# Fitting a Nanobody to a Helical Surface of Mixed Chemistry

The target is a bacterial DUF1844 domain-containing protein, a member of a family whose function is unknown. The site considered here lies on its helices and mixes three kinds of chemistry. Lysines K73, K79 and K87 carry positive charge, while D50, E53, E77 and E84 carry negative charge. Between them lie the nonpolar side chains of I49, M80, F82 and V83. A binder has to cover the greasy parts without burying a charge there, and still satisfy the polar groups around them.

The binder is a nanobody, a single antibody domain that usually grips its target through three loops, CDR1, CDR2 and CDR3. Residues are numbered sequentially along each chain. Both the structures and the changes in binding are a computer model's judgements of predicted interfaces, not laboratory measurements, so whether any of these designs really binds is unknown.

Target sequence: MTDESYTEKQLFDMLISQSVYGVWIALGKMKNPVTDTTEVDLRSASLQIDMLEMINSRMEASLDENEKQYIDKILSELKMNFVEEEKKEEHSNDDTENKK

Starting nanobody: QVQLVESGGGLVQAGGSLRLSCAASGFTLSDYFTHWYRQAPGKEREWVAAINDDGDYTHYADSVKGRFTISRDNAKNTVYLQMNSLKPEDTAVYYCNVYKLKGAHISEEYWGQGTQVTVSS

Here is the predicted structure of the unmutated complex.
């Protein structure tokens, strides 16, 4: 009976993986499986990154060293890609308001 | 006084190399993400490379992969861009951008003044 259940660690890994995948979809870096398209949704990406960071912060004392390193690395990667996409939209808006 | 200063630009022959530096004073880069951007005359600013705060993750634009390497030396409070196999298309003013994040939001951001790189054919 109990062997049929996922462990706490397995559930945590699944939650993190789902969160990371959701951010990549929102950044337009992976295909949205529902729409079969790639679309950038910065509001959704920002929210999901914030949620992932909150989870990491609350769980920090319980994480093993490999988990800490992985989450720190993937958060850095997600955040850098978010800033890159955010600046693309900012730059495009500047082009439409060309002051030349 | 907070300063972020790029250096190392100049004129170089195609196929040559340059190393750009982005040095911070008045604050500590170890908590900041760093991107390099470049802007050629008459073109939009183009992202080139990024490195995270502790230096264990880097990311490059396709146009520079395998030729450029971003690195950091937190003890010297400096980020570097090693540019090898330079092409005339790499001619631009190169800008260093550093930022600190709270969640997905920029909480502090600094730009350098830029350093000119000119690659002659």
């Amino acid at each position: 009976m109990t062997d049929e259940s996922y462990t706490e660690k397995q559930l945590f890994d699944m939650l993190i993986s789902q969160s990371v995948y959701g951010v990549w979809i929102a950044l337009g870096k992976m295909k949205n499986p529902v729409t079969d398209t790639t679309e950038v949704d910065l509001r959704s990406a920002s929210l999901q990154i914030d949620m992932l960071e909150m989870i990491n912060s609350r769980m920090e004392a319980s994480l093993d060293e490999n988990e800490k390193q992985y989450i720190d690395k993937i958060l850095s990667e997600l955040k850098m890609n978010f800033v890159e996409e955010e600046k693309k939209e900012e730059h495009s808006n500047d082009d439409t308001e060309n002051k030349k | 006084q907070v300063q972020l200063v790029e250096s190392g630009g100049g004129l170089v022959q195609a196929g040559g190399s340059l190393r750009l530096s982005c040095a911070a004073s008045g604050f500590t880069l170890s908590d900041y993400f760093t991107h390099w951007y470049r802007q050629a005359p008459g073109k939009e600013r183009e992202w080139v490379a990024a490195i995270n705060d502790d230096g264990d993750y880097t990311h490059y634009a396709d146009s520079v992969k395998g030729r450029f390497t971003i690195s950091r030396d937190n003890a010297k409070n400096t980020v570097y861009l090693q540019m090898n196999s330079l092409k005339p298309e790499d001619t631009a003013v190169y800008y260093c951008n550093v930022y600190k994040l709270k969640g997905a939001h920029i909480s502090e951001e600094y730009w350098g003044q830029g350093t000119q790189v000119t690659v002659s054919s």

Each candidate is compared with the parent, the best design so far. The starting nanobody is the first parent.

## 1. Y57E

Y57 lies in CDR2. The model does not settle on a clear placement for this parent, so the tyrosine's contacts are unknown. The mutation replaces a large aromatic side chain with a negatively charged one.

Computed binding goes down, and the parent stays. E57 has no dependable placement either, so the contacts cannot explain the drop.

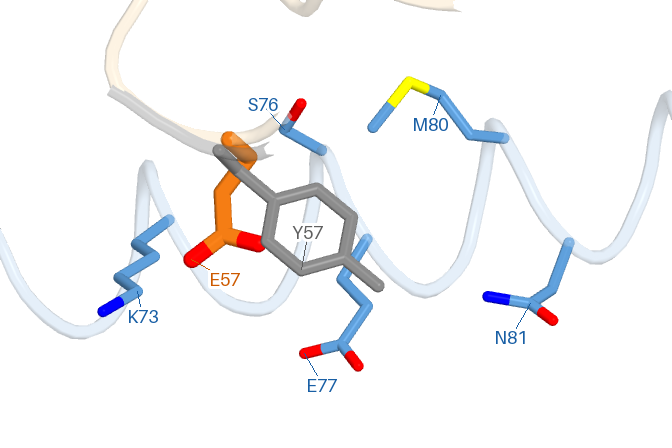
Close-up of Y57E, with the old side chain in gray, the new one in orange and target residues K73, S76, E77, M80 and N81 in blue. In every panel, a dashed line is a polar contact in that particular model; the discussion ignores those that don't recur across predictions.

## 2. N52W

N52 is also in CDR2, and its contacts in the parent are equally unclear. The mutation exchanges a small polar side chain for the largest aromatic one.

The candidate underperforms the parent in silico and is set aside. W52 gains no trustworthy placement, which leaves the cause open.

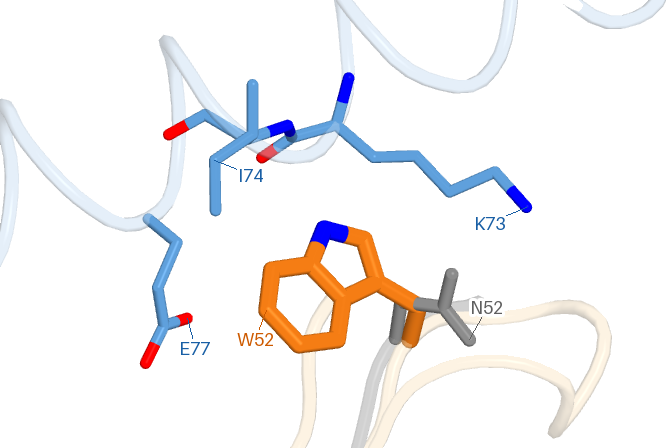
Close-up of N52W, with the old binder laid onto the new pose, beside target residues K73, I74 and E77.

## 3. A104H

A104 sits in CDR3, again with no reliable contacts to describe. Histidine brings a ring that can both pack and hydrogen-bond.

This mutation is predicted to improve binding, and A104H is carried forward. A clear interface now appears: H104 hydrogen-bonds to target S46 and D50 and packs against S46, I49, K79 and F82. The ring's mixed character probably suits this mixed patch, though what alanine did there before cannot be seen.

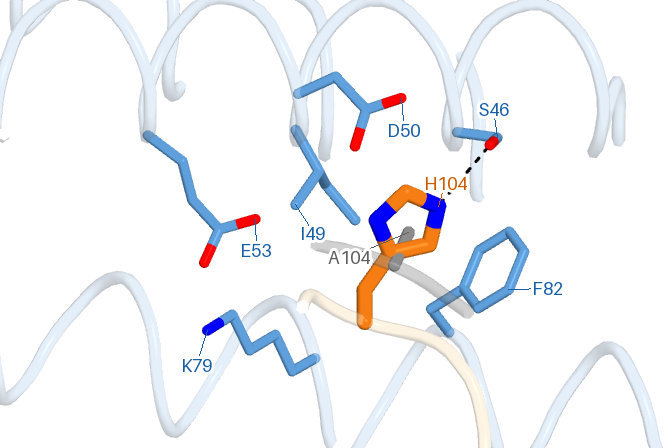
Close-up of A104H, with target residues S46, I49, D50, E53, K79 and F82.

## 4. F33L/G103D

In the new parent, F33 of CDR1 packs against target M80, and G103 of CDR3 hydrogen-bonds to K79 through its backbone. One mutation trades an aromatic ring for a smaller nonpolar chain; the other adds a negative charge where there was no side chain.

Computed binding goes down sharply, and the parent stays. Neither new residue has a clear placement. A side chain at 103 may crowd a spot that glycine fits, but the pair does not show which mutation does the harm.

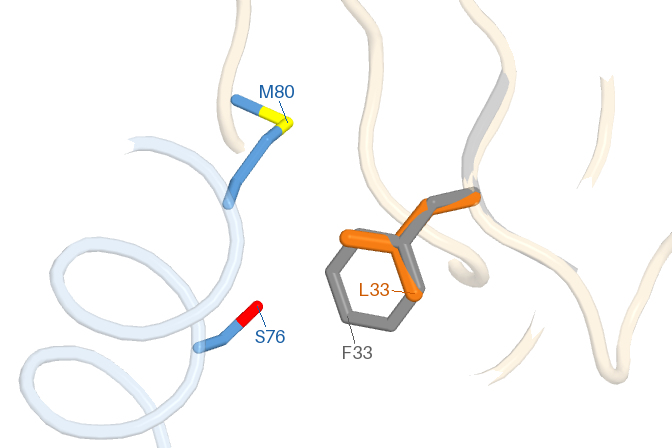
Close-up of F33L laid onto the parent's pose, with target residues S76 and M80.

## 5. I51L/Y57P

Both positions are in CDR2. I51 makes only slight contact with target M80, whereas Y57 packs against E77 and M80 and hydrogen-bonds to N81. Leucine is a close relative of isoleucine; proline is smaller and more rigid than tyrosine.

The candidate is inferior by the score, and the parent is kept. The contacts of L51 and P57 cannot be read with confidence. Proline may offer too little bulk to cover M80, although the two mutations are not separated here.

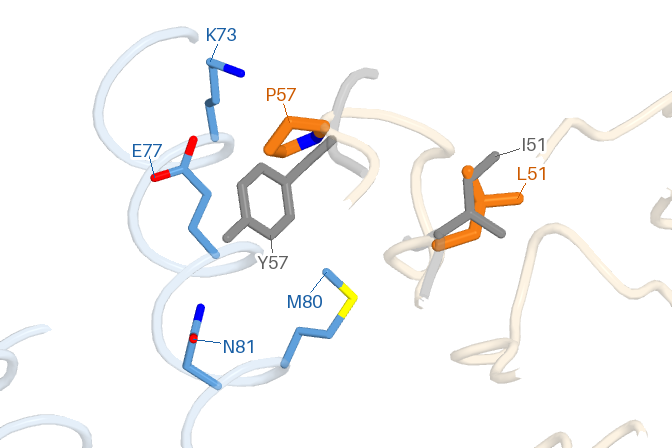
Close-up of I51L/Y57P laid onto the parent's pose, with target residues K73, E77, M80 and N81.

## 6. G103N/I106N

G103 makes its backbone hydrogen bond to target K79, while I106, also in CDR3, packs against V83. Both become asparagine, which is polar and of moderate size.

The pair is predicted to diminish binding by a large margin, so the parent is retained. No dependable contacts remain for either asparagine. A polar group is a poor match for nonpolar V83, which may account for part of the loss; the share due to position 103 is unknown.

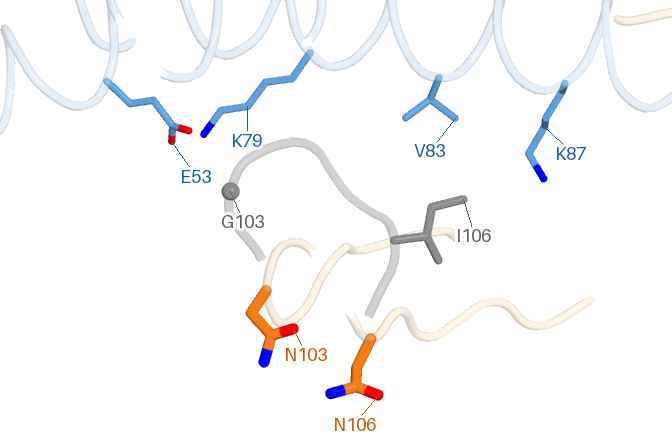
Close-up of G103N/I106N laid onto the parent's pose, with target residues E53, K79, V83 and K87.

## 7. G103K

Here position 103 changes alone. Its glycine still hydrogen-bonds to target K79 through the backbone, and lysine adds a long, positively charged side chain.

In silico, the candidate underperforms the parent, which remains in place. K103 has no clear placement. The likeliest reason is bulk, since lysine puts a long chain where there was none.

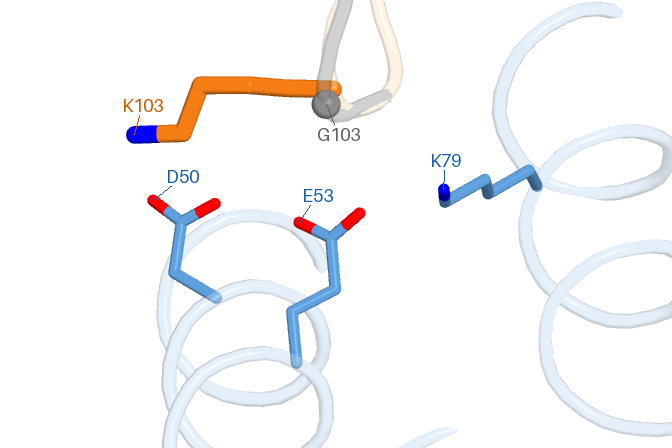
Close-up of G103K, with target residues D50, E53 and K79.

## 8. H35R/N52M

H35, in CDR1, packs against target M80 and E84. N52, in CDR2, hydrogen-bonds to S76. Arginine is longer than histidine and positively charged; methionine is flexible and nonpolar.

Computed binding falls far below the parent's, and neither mutation is kept. The new residues have no reliable contacts. Methionine's side chain is a poor replacement for asparagine's hydrogen bond to S76, a plausible part of the cause, but the effect of H35R cannot be split off.

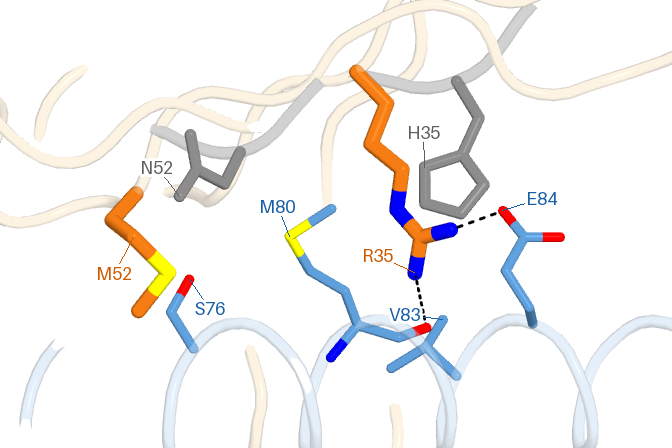
Close-up of H35R/N52M, with target residues S76, M80, V83 and E84.

## 9. I51D

I51 touches target M80 only lightly. Aspartate replaces its nonpolar side chain with a shorter, negatively charged one.

The mutation is predicted to impair binding, and isoleucine stays. D51 cannot be placed with confidence. A charge facing the nonpolar side chain of M80 is a reasonable suspect.

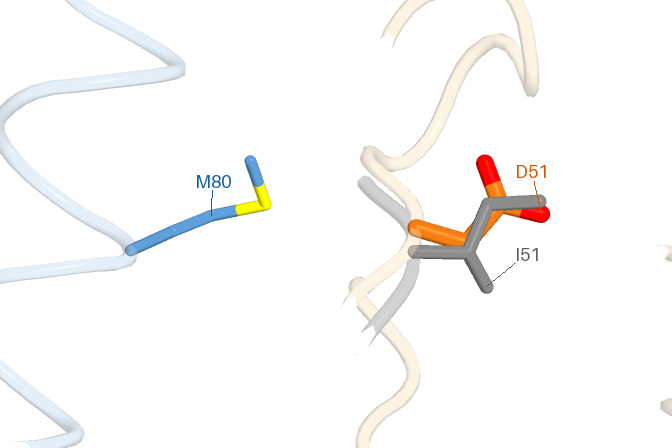
Close-up of I51D, with target residue M80.

## 10. Y57K/H59A

Y57 packs against target E77 and M80 and hydrogen-bonds to N81. Its CDR2 neighbor H59 makes slight contact with M80, N81 and E84. Lysine brings a positive charge to position 57, and alanine removes most of the side chain at 59.

The candidate is far inferior by the score, and the parent is unchanged. No clear contacts survive at either position. Lysine's charge probably suits M80 badly, even with acidic E77 nearby, but the loss belongs to the pair.

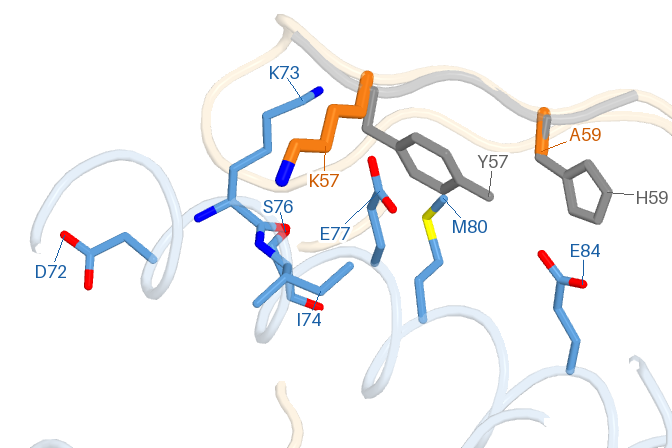
Close-up of Y57K/H59A laid onto the parent's pose, with target residues D72, K73, I74, S76, E77, M80 and E84.

## 11. T34A/D53E

T34, in CDR1, has no lasting contact with the target. D53, in CDR2, only grazes target S76. Alanine trims the threonine, while glutamate keeps the aspartate's charge on a longer chain.

Computed binding goes up, and both mutations are carried forward. E53 now hydrogen-bonds to S76, and the binder's N97 gains a hydrogen bond to K87. Glutamate's extra length may help it reach S76, but A34 still touches nothing, and its share is unknown.

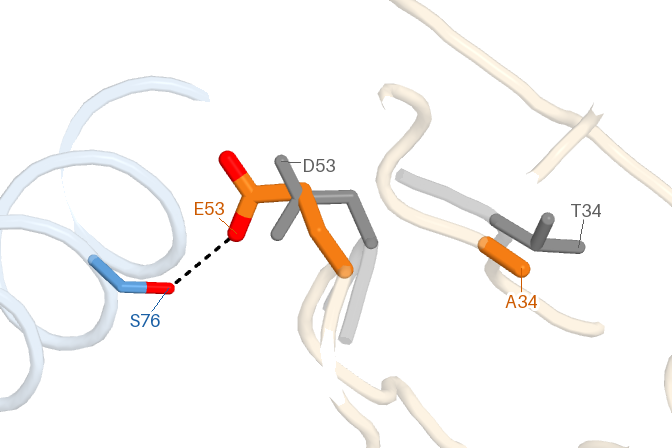
Close-up of T34A/D53E, with target residue S76.

## 12. H104A

H104 hydrogen-bonds to target S46 and D50 and packs against S46, I49, K79 and F82. The mutation restores the original alanine, now in a parent that carries T34A/D53E.

The candidate outperforms the parent in silico, and A104 is carried forward. It packs against S46, I49 and F82 and hydrogen-bonds to D50 through its backbone. Nearby, the backbone of G103 switches its hydrogen bond from K79 to E53, H105 gains one to D50, and W47 no longer packs against E84. The small residue may let the loop settle closer, but the contacts do not fully explain why alanine beats histidine here after losing to it earlier.

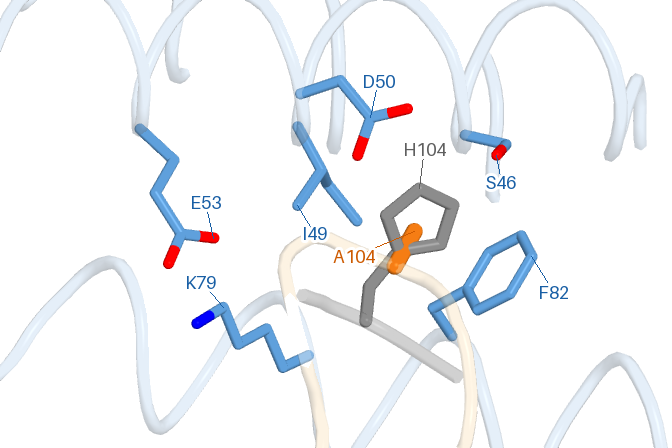
Close-up of H104A, with target residues S46, I49, D50, E53, K79 and F82.

## 13. Y57N/H105N

Y57 keeps its packing against target E77 and M80 and its hydrogen bond to N81. H105, in CDR3, hydrogen-bonds to D50. Asparagine, smaller than either, replaces both.

The pair is predicted to impair binding severely, and the parent stays. Neither asparagine has a dependable placement. At position 57, a short polar side chain probably covers M80 poorly, though the damage cannot be divided between the two.

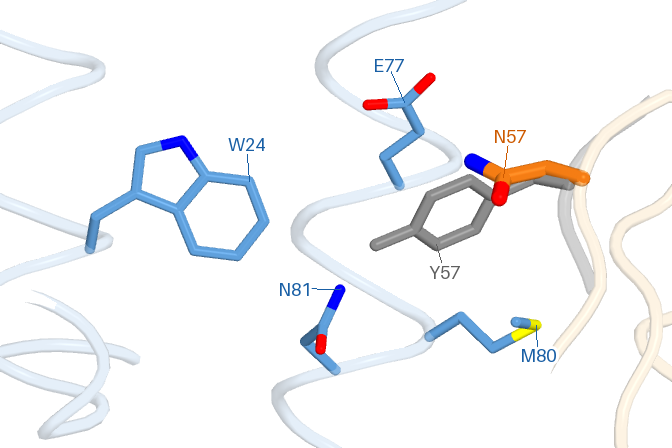
Close-up of Y57N laid onto the parent's pose, with target residues W24, E77, M80 and N81.

## 14. Y57L

Position 57 now changes alone. Tyrosine's contacts are the same as before: packing on target E77 and M80, and a hydrogen bond to N81. Leucine is nonpolar and has no hydroxyl.

Computed binding holds level, so the parent is kept. L57 still packs against E77 and M80 but loses the bond to N81. Nonpolar bulk seems to be what matters most here.

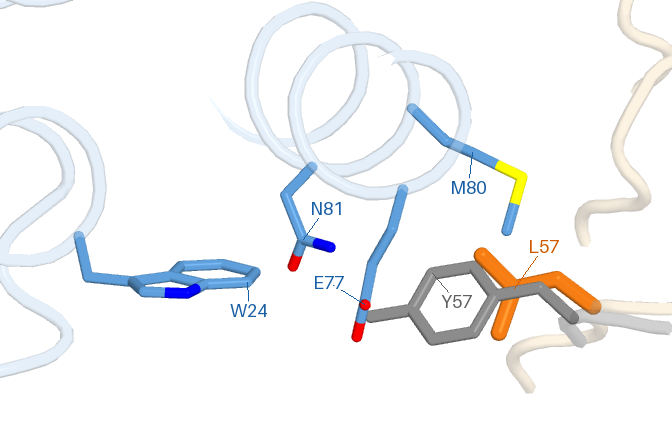
Close-up of Y57L, with target residues W24, E77, M80 and N81.

## 15. E53D/S107T

E53 hydrogen-bonds to target S76, while S107, in CDR3, has no lasting contact. Aspartate shortens the acidic side chain, and threonine adds a methyl group to the serine.

By the score, candidate and parent are practically tied, and the parent stays. D53 loses its contact with S76, and the binder's D56 loses a salt bridge with K73. In exchange, Y37 packs against K87 and W47 against E84. These gains may offset the losses, which would make the bond from E53 useful rather than essential.

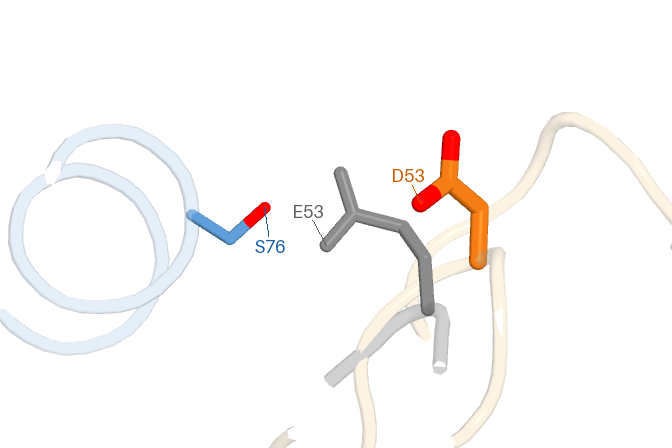
Close-up of E53D, with target residue S76.

## 16. Y57L/S107T

The parent still has Y57, which packs against target E77 and M80 and bonds to N81, and S107, which touches nothing steadily. This candidate combines two mutations already seen in other settings.

The combination is predicted to boost binding, and both mutations are carried forward. L57 keeps the packing on E77 and M80, T107 remains without contact, and F33 now also packs against K79. That added packing may contribute. Y57L alone only matched its parent, so the gain belongs to the pair, and the contacts do not show what T107 adds.

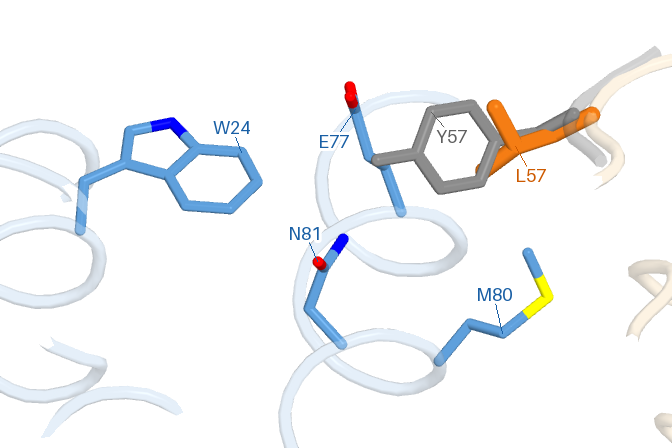
Close-up of Y57L, with target residues W24, E77, M80 and N81.

## 17. G103Q/A104Y

The backbone of G103 hydrogen-bonds to target E53. A104 packs against S46, I49 and F82, and its backbone bonds to D50. Both small residues become much larger.

The candidate underperforms by a wide margin in silico, and the parent is retained. Q103 and Y104 have no clear placement. Crowding is the simplest inference, although the two mutations are not tested apart.

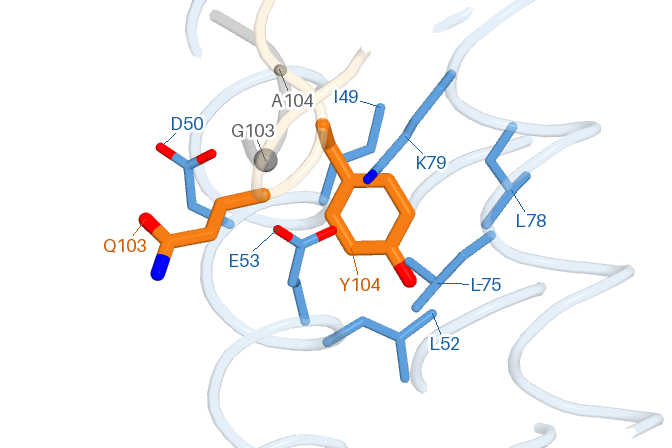
Close-up of G103Q/A104Y laid onto the parent's pose, with target residues I49, D50, L52, E53, L75, L78 and K79.

## 18. H105K

H105 hydrogen-bonds to target D50. Lysine is longer and positively charged, so on charge alone it might be expected to suit an acidic partner.

Computed binding goes down, and histidine stays. K105 makes no steady contact with the target. Losing the bond to D50 probably costs the design, but the contacts do not show why lysine fails to replace it.

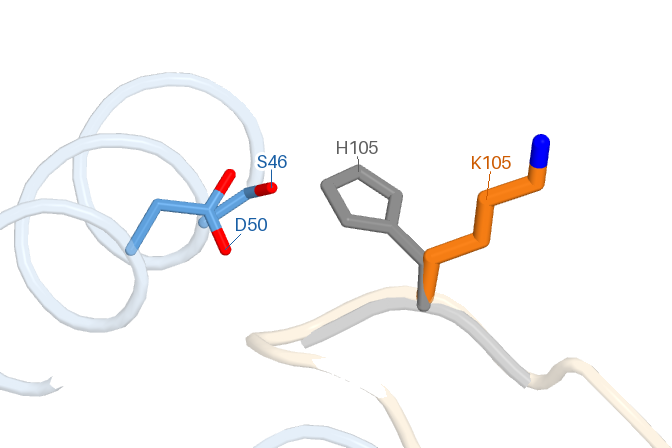
Close-up of H105K, with target residues S46 and D50.

## 19. L101V

L101, in CDR3, packs against target K79 and V83. Valine is also nonpolar but one carbon shorter.

The mutation is predicted to diminish binding, so leucine is kept. V101 still packs against K79 but no longer reaches V83. I106 picks up a contact with V83, evidently without making up the difference. The smaller side chain probably leaves this patch less well covered.

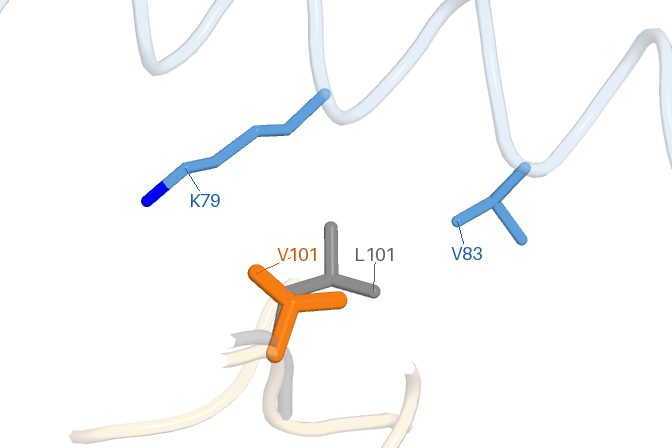
Close-up of L101V, with target residues K79 and V83.

## The best design

The overall best is candidate 16. It differs from the starting nanobody by T34A, D53E, Y57L and S107T, with position 104 back to its original alanine. Its computed improvement over the start is large.

Best design: QVQLVESGGGLVQAGGSLRLSCAASGFTLSDYFAHWYRQAPGKEREWVAAINEDGDLTHYADSVKGRFTISRDNAKNTVYLQMNSLKPEDTAVYYCNVYKLKGAHITEEYWGQGTQVTVSS

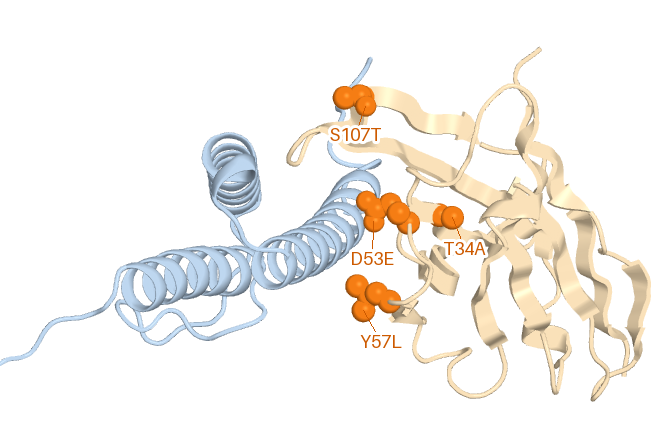
The whole complex, with the target in pale blue, the binder in pale orange and the side chains that differ from the start shown as orange spheres.

## What this target wants from a binder

The predictions favor a nonpolar center with polar contacts around it. Around target M80, position 57 needs nonpolar bulk: leucine at least matches tyrosine, while glutamate scores worse alone, and proline, lysine and asparagine fail in pairs. F33, A50 and H59 also pack on M80. Isoleucine is the safer choice at 51, where aspartate is unfavorable. Around V83, L101 is preferred to the shorter valine, and Y99 packs there too.

In CDR3, the predictions favor glycine at 103. Lysine lowers the score alone, and aspartate, asparagine and glutamine all appear in losing pairs. Position 104 is less settled: histidine and alanine each win in a different parent, and tyrosine fails only alongside G103Q. In the best design, small alanine fits against S46, I49 and F82.

Around the edge, H105 is worth keeping for its hydrogen bond to D50, and N52 for its bond to S76. An acidic residue at 53 can also reach S76, though glutamate's advantage over aspartate is uncertain. D56 and E109 form salt bridges with K73 and K87, which makes acidic side chains sensible there, but neither position was varied.

The changes to avoid are charges facing M80, bulk at 103, and the loss of polar partners for D50 and S76. The benefits of T34A and S107T remain unexplained, because neither residue touches the target and neither was tested alone.